The target is an archaeal zinc finger ZPR1-type domain-containing protein.

Target sequence: MPVRFNTCPHCDSKIIFEIENEDIDSKQYPAPVYIKCKSCNKVSTFYVDSLFRVSYKELEKKPGAIKTLETR

Starting binder: SEPERLAKIAKDAYDFFKEAKKSNDGKLTVELVKDAVKNLAEQNGKSLKEVVELAARGAKANGKSPDKMAEGLKKVVDGVDEEEAVEIINKVLS

In silico complex, binder last:
């Protein structure tokens, strides 16, 4: 499963998380997933495409995600 | 300015490799390096070759060998002696 490298939108720390097929609702793309940053403990919404690439991210916990992933 | 922007990307690239190594019990793997380079290229609108050069610049800014960093990353990107290449990168980041 692909590992994703990004930056936490709350604290700007470098984050790493892994997305599995079961972590998202593949009926809609870009698909939301909740990411809990280990550095600041805040949750943001990351939206991924069908190749699990991050299309965009938002500070707020938006509806539609089925799982919260914690960063490594 | 463009030089300052590139310097920030170089620093970010180096920091991503350090974080990737830290998050994997202090040891990068071939797959993790490939994933990091690809992610950096996508995020910064750069080619894989440009990411290699920027990461080497980031290594230099952090007192590490830019030539060794570039050598290791280029080999991983090119699919040449990948396990040896990753060992080079692990040593640069140690």
């Amino acid at each position: 499963m692909p590992v994703r490298f990004n930056t936490c939108p709350h604290c700007d720390s470098k984050i790493i998380f892994e997305i599995e097929n079961e972590d998202i609702d593949s009926k809609q793309y870009p698909a939301p997933v909740y990411i809990k940053c280990k550095s600041c403990n805040k949750v943001s919404t990351f939206y991924v495409d069908s190749l699990f690439r991050v299309s965009y991210k938002e500070l707020e916990k938006k509806p539609g995600a089925i799982k919260t992933l914690e960063t490594r | 300015s463009e030089p300052e922007r590139l310097a920030k990307i170089a620093k970010d690239a180096y920091d991503f490799f350090k974080e990737a190594k830290k998050s994997n019990d202090g040891k990068l793997t071939v797959e993790l390096v490939k994933d990091a380079v690809k992610n950096l290229a996508e995020q910064n609108g750069k080619s894989l070759k440009e990411v290699v050069e920027l990461a080497a610049r980031g290594a230099k800014a952090n007192g590490k060998s830019p030539d060794k960093m570039a050598e290791g990353l280029k080999k991983v990107v090119d699919g040449v002696d990948e396990e040896e290449a990753v060992e080079i990168i692990n040593k640069v980041l140690s």

None of these binders was made or tested, so all structures and binding effects are predictions.

The first design changed binder phenylalanine 16 to tryptophan and aspartate 35 to leucine, and binding was expected to decrease relative to the starting parent sequence. Phe16 had nestled against the target's Phe5, Asn6 and Lys14, while Asp35 only grazed its Val3 and Phe5. No reliable bound structure emerged; the larger ring may have fitted poorly, but either mutation could be responsible.

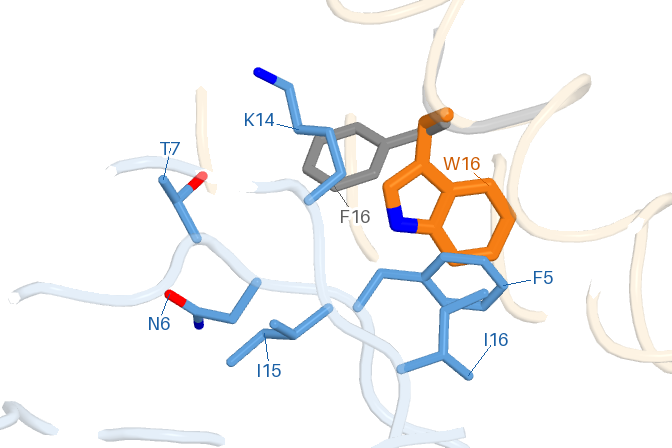
Phenylalanine 16 to tryptophan, overlaid on the parent's pose near target Phe5, Asn6 and Lys14, with the old side chain gray, the new one orange and target residues blue. Only one of the repeated predictions is pictured each time, with dashes for its possible hydrogen bonds; some don't hold up in repeat predictions, and the text doesn't count them.

With serine 23 to aspartate and alanine 36 to phenylalanine in the sequence, predicted affinity was lower. Ser23 had rested against target Arg72, and Ala36 against target Phe5. Aspartate might have suited the arginine, but a ring replacing a methyl group could have crowded Phe5. The new contacts could not be established.

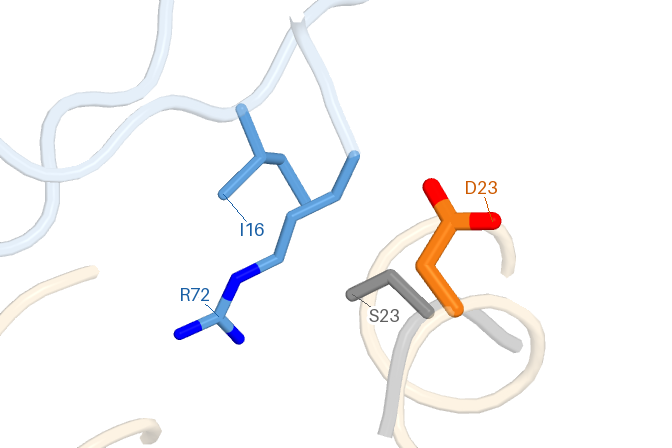
Serine 23 to aspartate, overlaid on the parent's pose beside target Ile16 and Arg72.

Computationally, the binder carrying alanine 20 to tyrosine and serine 23 to glutamate bound less well than the parent sequence. These first-helix positions had touched target Phe5 and Arg72, respectively. The variant found no convincing placement, perhaps because tyrosine needed more room than Phe5 left it.

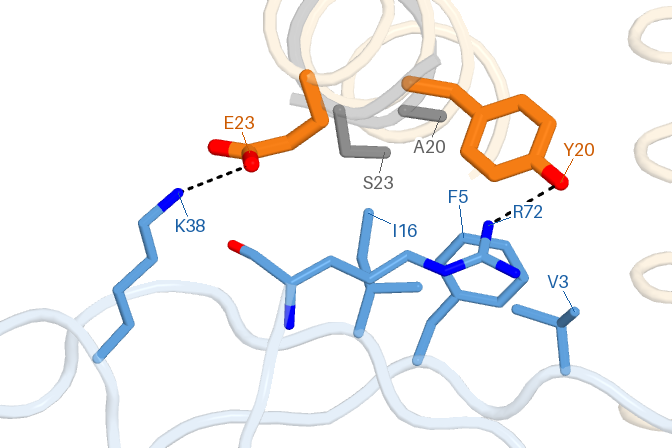
Alanine 20 to tyrosine and serine 23 to glutamate, near target Phe5, Ile16 and Arg72.

Aspartate 15 to proline with glutamate 42 to alanine was predicted to reduce affinity. Asp15 had leaned on target Lys14, and Glu42 had just brushed target Arg53. Proline lacks the backbone hydrogen that a helix relies on and may have distorted the first helix, though the complex was too uncertain to tell.

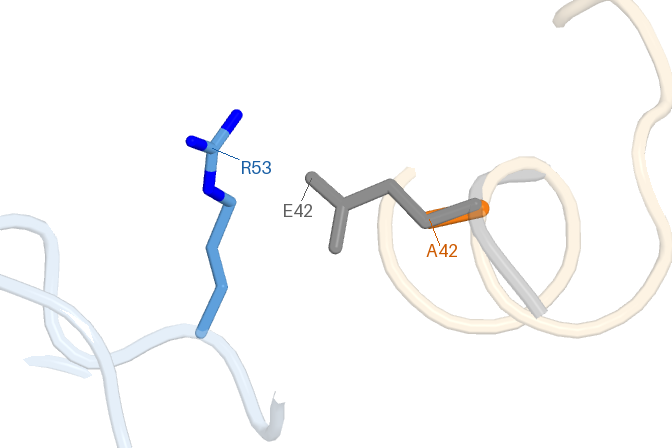
Glutamate 42 to alanine, superimposed on the parent's pose beside target Arg53.

For serine 23 to valine with glutamate 31 to lysine, the modelled interface was better than that of the parent sequence. Val23 kept the contact with target Arg72. On the second helix, where Glu31 had had no stable partner, Lys31 hydrogen-bonded to the backbone of target Met1. Binder Asp35 also settled against target Pro2 and Val3, hydrogen-bonding to the latter's backbone. This added hold on the start of the target chain plausibly helped, and both mutations were carried forward.

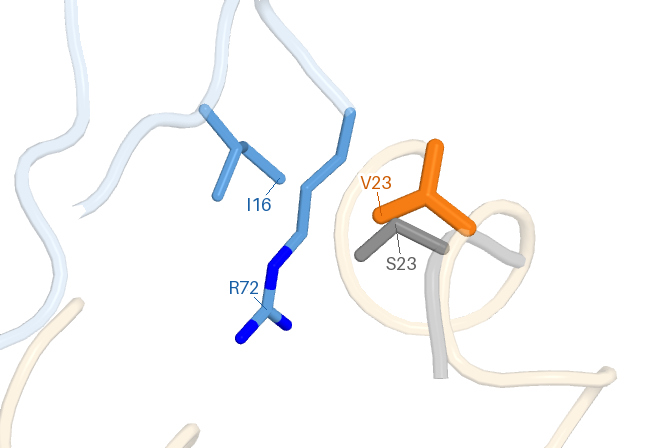
Serine 23 to valine, beside target Ile16 and Arg72.

Once glutamate 19 to lysine and asparagine 39 to arginine were introduced, binding was expected to fall sharply. Glu19 had lain against target Lys14 and Ile16, while Asn39 had hydrogen-bonded to the backbone of target Val3 and Phe5 and touched Arg4. No dependable pose remained. Both mutations put positive charge near positive target residues, and arginine probably could not reproduce the short amide's bonds.

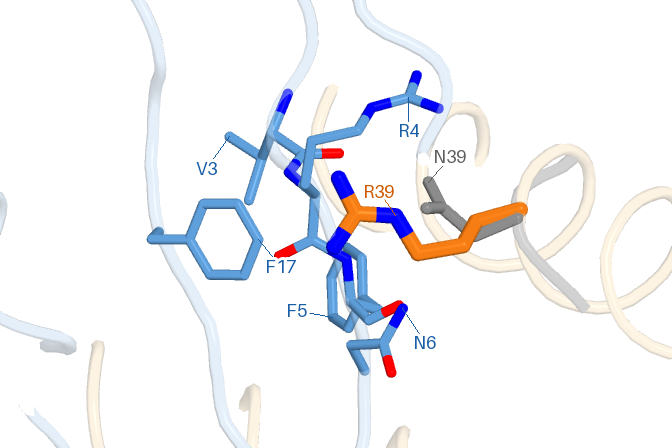
Asparagine 39 to arginine, overlaid on the parent's pose near target Val3, Arg4 and Phe5.

With leucine 40 to valine in place, predicted affinity was higher. Neither side chain made lasting contact with the target, so contacts did not explain the gain. The smaller residue may have adjusted how the second helix sat within the binder. Val40 joined the parent sequence.

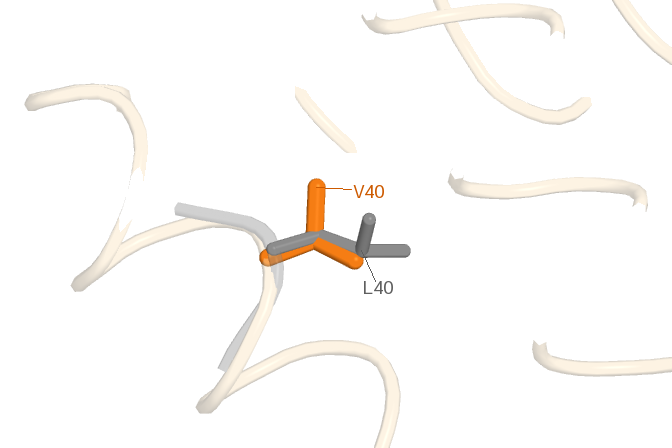
Leucine 40 to valine, with no target residue close enough to draw.

In the calculations, the design carrying leucine 32 to phenylalanine and glutamate 42 to arginine bound far less well. In the parent sequence, Leu32 touched target Val3, and Glu42 now formed a salt bridge with target Arg4 while resting against Arg53. The variant could not be placed reliably. Charge reversal beside two arginines was a likely liability, though the bulkier ring could also have interfered.

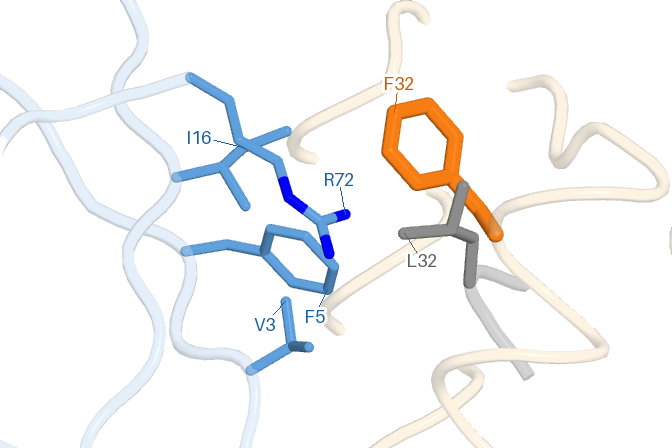
Leucine 32 to phenylalanine, near target Val3, Phe5, Ile16 and Arg72.

Valine 33 to alanine was predicted to be roughly neutral for affinity. This second-helix position had no consistent contact with the target before or after trimming, and the parent sequence kept its valine.

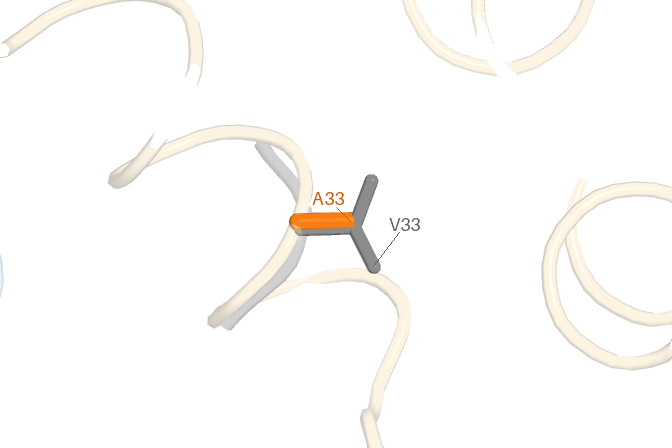
Valine 33 to alanine, with no target residue near enough to show.

With alanine 20 to tyrosine and glutamine 43 to tyrosine, the computed interface was far worse than the parent's. Ala20 had sat against target Phe5, and Gln43 had hydrogen-bonded to that residue's backbone. As with the earlier Tyr20 design, no clear binding mode appeared. Crowding and a lost hydrogen bond could both have contributed.

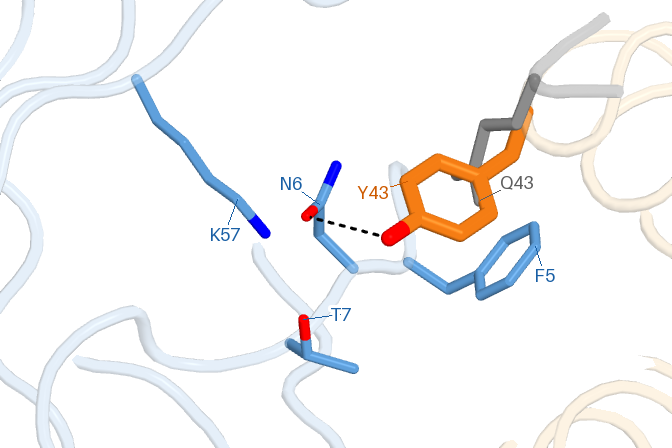
Glutamine 43 to tyrosine, near target Phe5, Asn6 and Thr7.

For the variant combining aspartate 35 to alanine and glutamate 42 to arginine, binding was expected to drop steeply. Alanine could not supply Asp35's side-chain hydrogen bonding at target Val3, and arginine would likely repel target Arg4, Glu42's former partner. With no trustworthy complex, both explanations remained inferences.

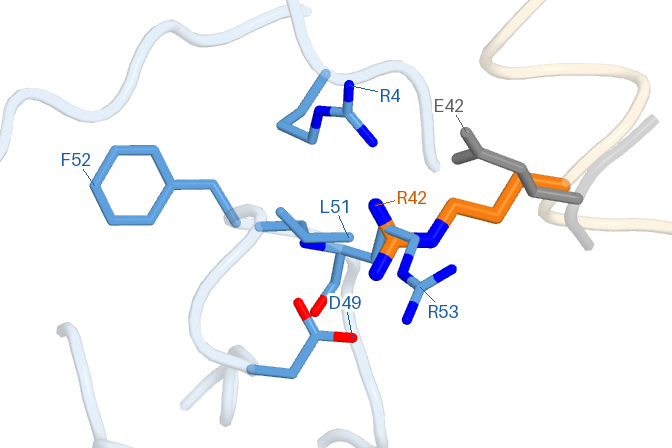
Glutamate 42 to arginine, superimposed on the parent's pose near target Arg4, Asp49 and Arg53.

Once aspartate 35 to asparagine and asparagine 39 to isoleucine were in the sequence, predicted affinity was much lower. Both original residues had hydrogen-bonded to the target backbone, Asp35 at Val3 and Asn39 at Val3 and Phe5. Isoleucine's side chain cannot make such bonds, which may explain why no settled pose emerged, although the milder change at 35 could also have mattered.

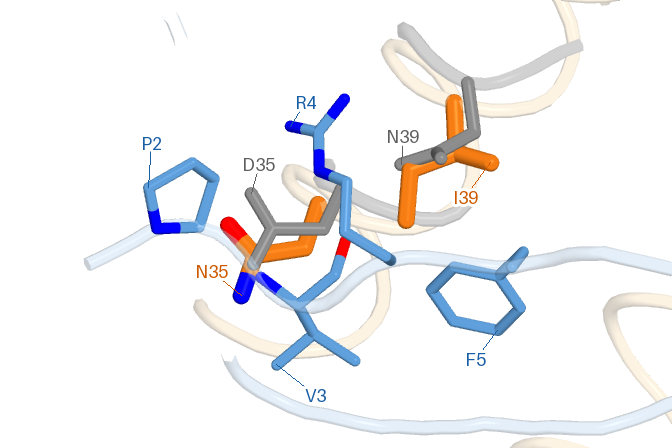
Aspartate 35 to asparagine and asparagine 39 to isoleucine, overlaid on the parent's pose along target Pro2 to Phe5.

Computationally, the binder carrying alanine 36 to valine and valine 37 to isoleucine bound comparably to the parent sequence. Val36 still touched target Phe5, and position 37 stayed out of the interface. Binder Val23 and Asp35 gained contacts with target Ile16 and Phe5, respectively, but Lys31, Leu32 and Asp35 lost theirs with target Met1, Val3 and Pro2. The trade apparently evened out, and neither mutation was kept.

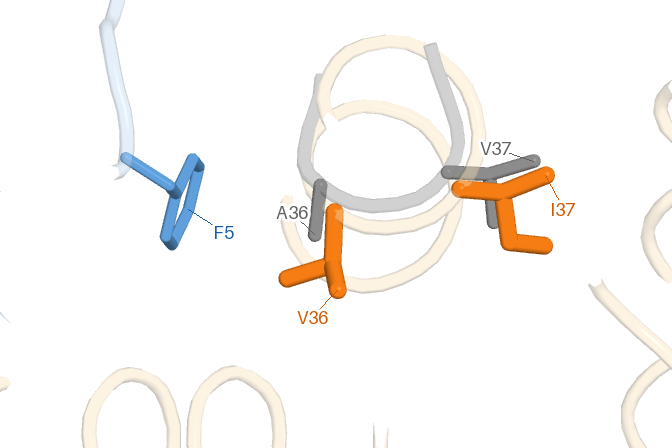
Alanine 36 to valine and valine 37 to isoleucine, with target Phe5.

Aspartate 12 to proline with phenylalanine 16 to asparagine was predicted to weaken binding greatly. Asp12 had formed a salt bridge with target Lys14, and Phe16 had covered target Phe5, Asn6 and Lys14. The new arrangement was unresolved, but the pair removed a charge and an aromatic surface, and proline may have strained the helix.

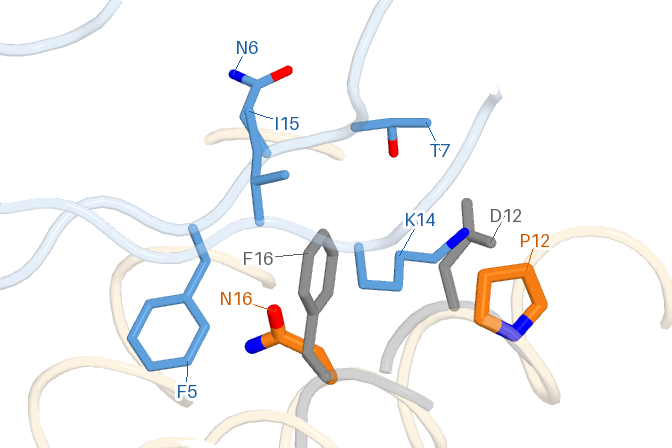
Aspartate 12 to proline and phenylalanine 16 to asparagine, overlaid on the parent's pose near target Phe5, Asn6 and Lys14.

For aspartate 35 to tyrosine alone, the modelled interface was far poorer than the parent's. Asp35 had fitted against target Pro2 and Val3 and bonded to the backbone there, whereas the tyrosine variant had no credible pose. This single mutation suggested that a large ring could not stand in for the compact polar group.

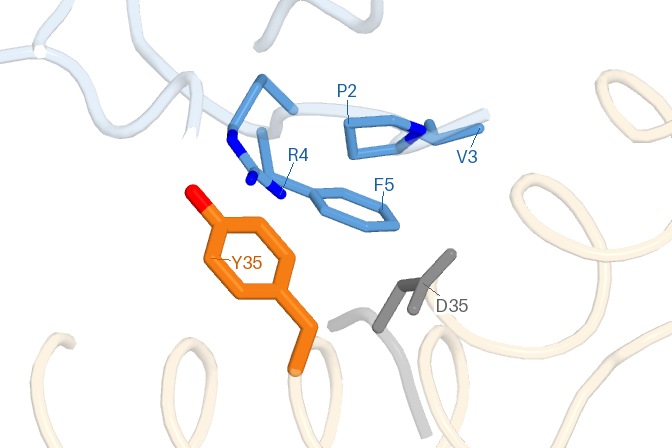
Aspartate 35 to tyrosine, beside target Pro2, Val3, Arg4 and Phe5.

When phenylalanine 17 to leucine was paired with lysine 18 to valine, binding was expected to increase. Neither first-helix position engaged the target steadily before or after, so the contacts offered no explanation. An indirect effect on neighboring binder residues Phe16 and Glu19 was possible. Both mutations entered the parent sequence.

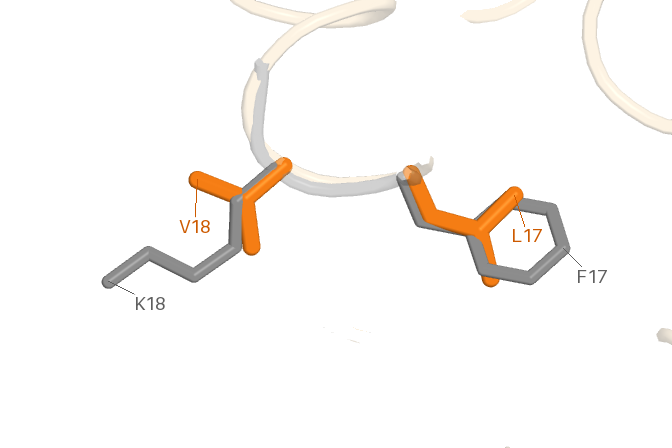
Phenylalanine 17 to leucine and lysine 18 to valine, with no target residue within drawing range.

With phenylalanine 16 to glutamine and aspartate 35 to glutamate, computed affinity was far lower. Glutamine removed the ring that had met target Phe5, Asn6 and Lys14. Glutamate kept the charge but may have been too long for the hydrogen bond to target Val3. The binder's placement was uncertain, and neither mutation could be singled out.

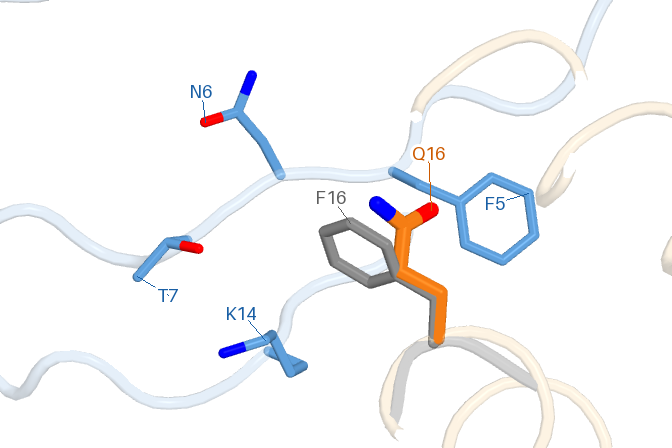
Phenylalanine 16 to glutamine, superimposed on the parent's pose near target Phe5, Asn6 and Lys14.

In the model, the binder carrying alanine 36 to valine alone bound less favorably than the parent sequence. Val36 stayed against target Phe5, which binder Asp35 now touched too. However, binder Asn24 and Lys31 lost their hydrogen bonds to target Arg72 and Met1, and Leu32 left target Val3. The extra bulk seemed to shift the interface, a change tolerated alongside Ile37 in an earlier parent but costly here.

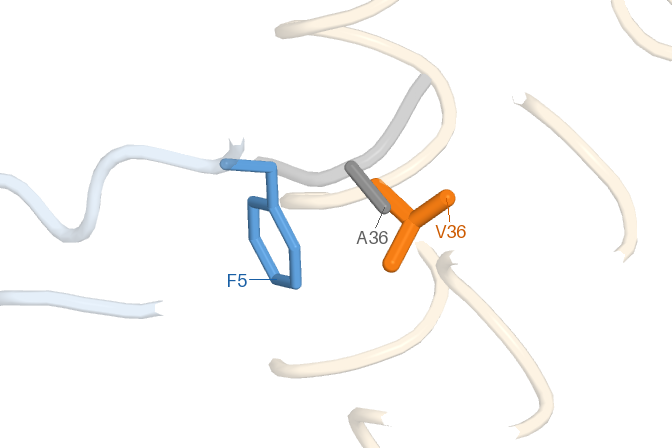
Alanine 36 to valine, beside target Phe5.

Glutamate 19 to tryptophan with lysine 31 to threonine was predicted to reduce affinity substantially. Trp19 kept the contacts with target Lys14 and Ile16 and added a hydrogen bond to the Lys14 backbone. But Thr31 no longer reached target Met1, binder Asp12 lost its packing against Lys14, and binder Val23 lost its backbone hydrogen bond to target Arg72. These losses apparently outweighed the new bond.

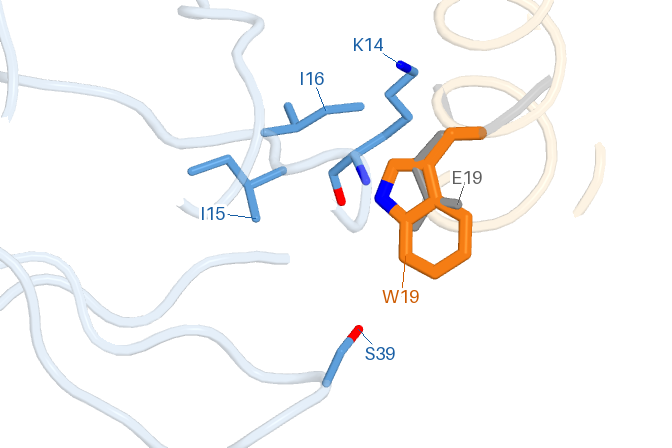
Glutamate 19 to tryptophan, near target Lys14, Ile15 and Ile16.

The best design overall combined serine 23 to valine, glutamate 31 to lysine, leucine 40 to valine, phenylalanine 17 to leucine and lysine 18 to valine. It was predicted to bind far better than the start, with a confidently modelled interface.

Final binder: SEPERLAKIAKDAYDFLVEAKKVNDGKLTVKLVKDAVKNVAEQNGKSLKEVVELAARGAKANGKSPDKMAEGLKKVVDGVDEEEAVEIINKVLS

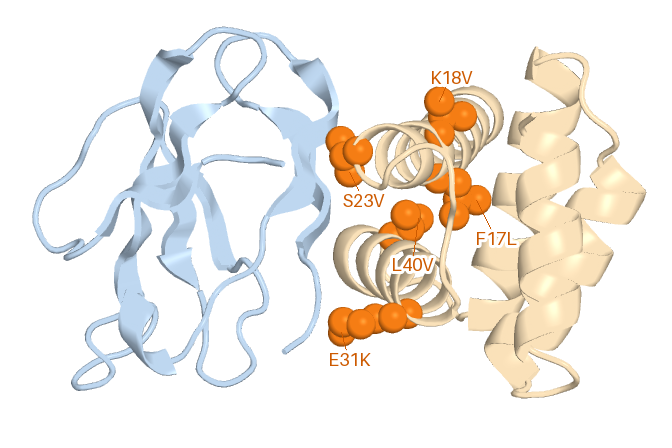
The final complex, with the target pale blue, the binder pale orange and side chains that differ from the start as orange spheres.

Against this target, the predictions favor a second helix that offers polar side chains to the target's backbone: Lys31 to Met1, Asp35 to Val3, Asn39 to Val3 and Phe5, and Gln43 to Phe5. Around target Phe5, they favor the binder's aromatic Phe16 and small alanines at 20 and 36, with Leu32 nearby on target Val3. Acidic binder residues at 12 and 42 complement target Lys14 and Arg4, Asp15 and Glu19 also flank Lys14, and Val23 and Asn24 hold target Arg72. Away from the contacts, the predictions prefer binder Val40 and the Leu17 and Val18 pair.

The clearest things to avoid are tyrosine at 35 and, less severely, valine alone at 36. Paired mutations also argue against helical prolines, a large ring at 20, positive charge at 19, 39 or 42, and replacing Phe16 or Asn39.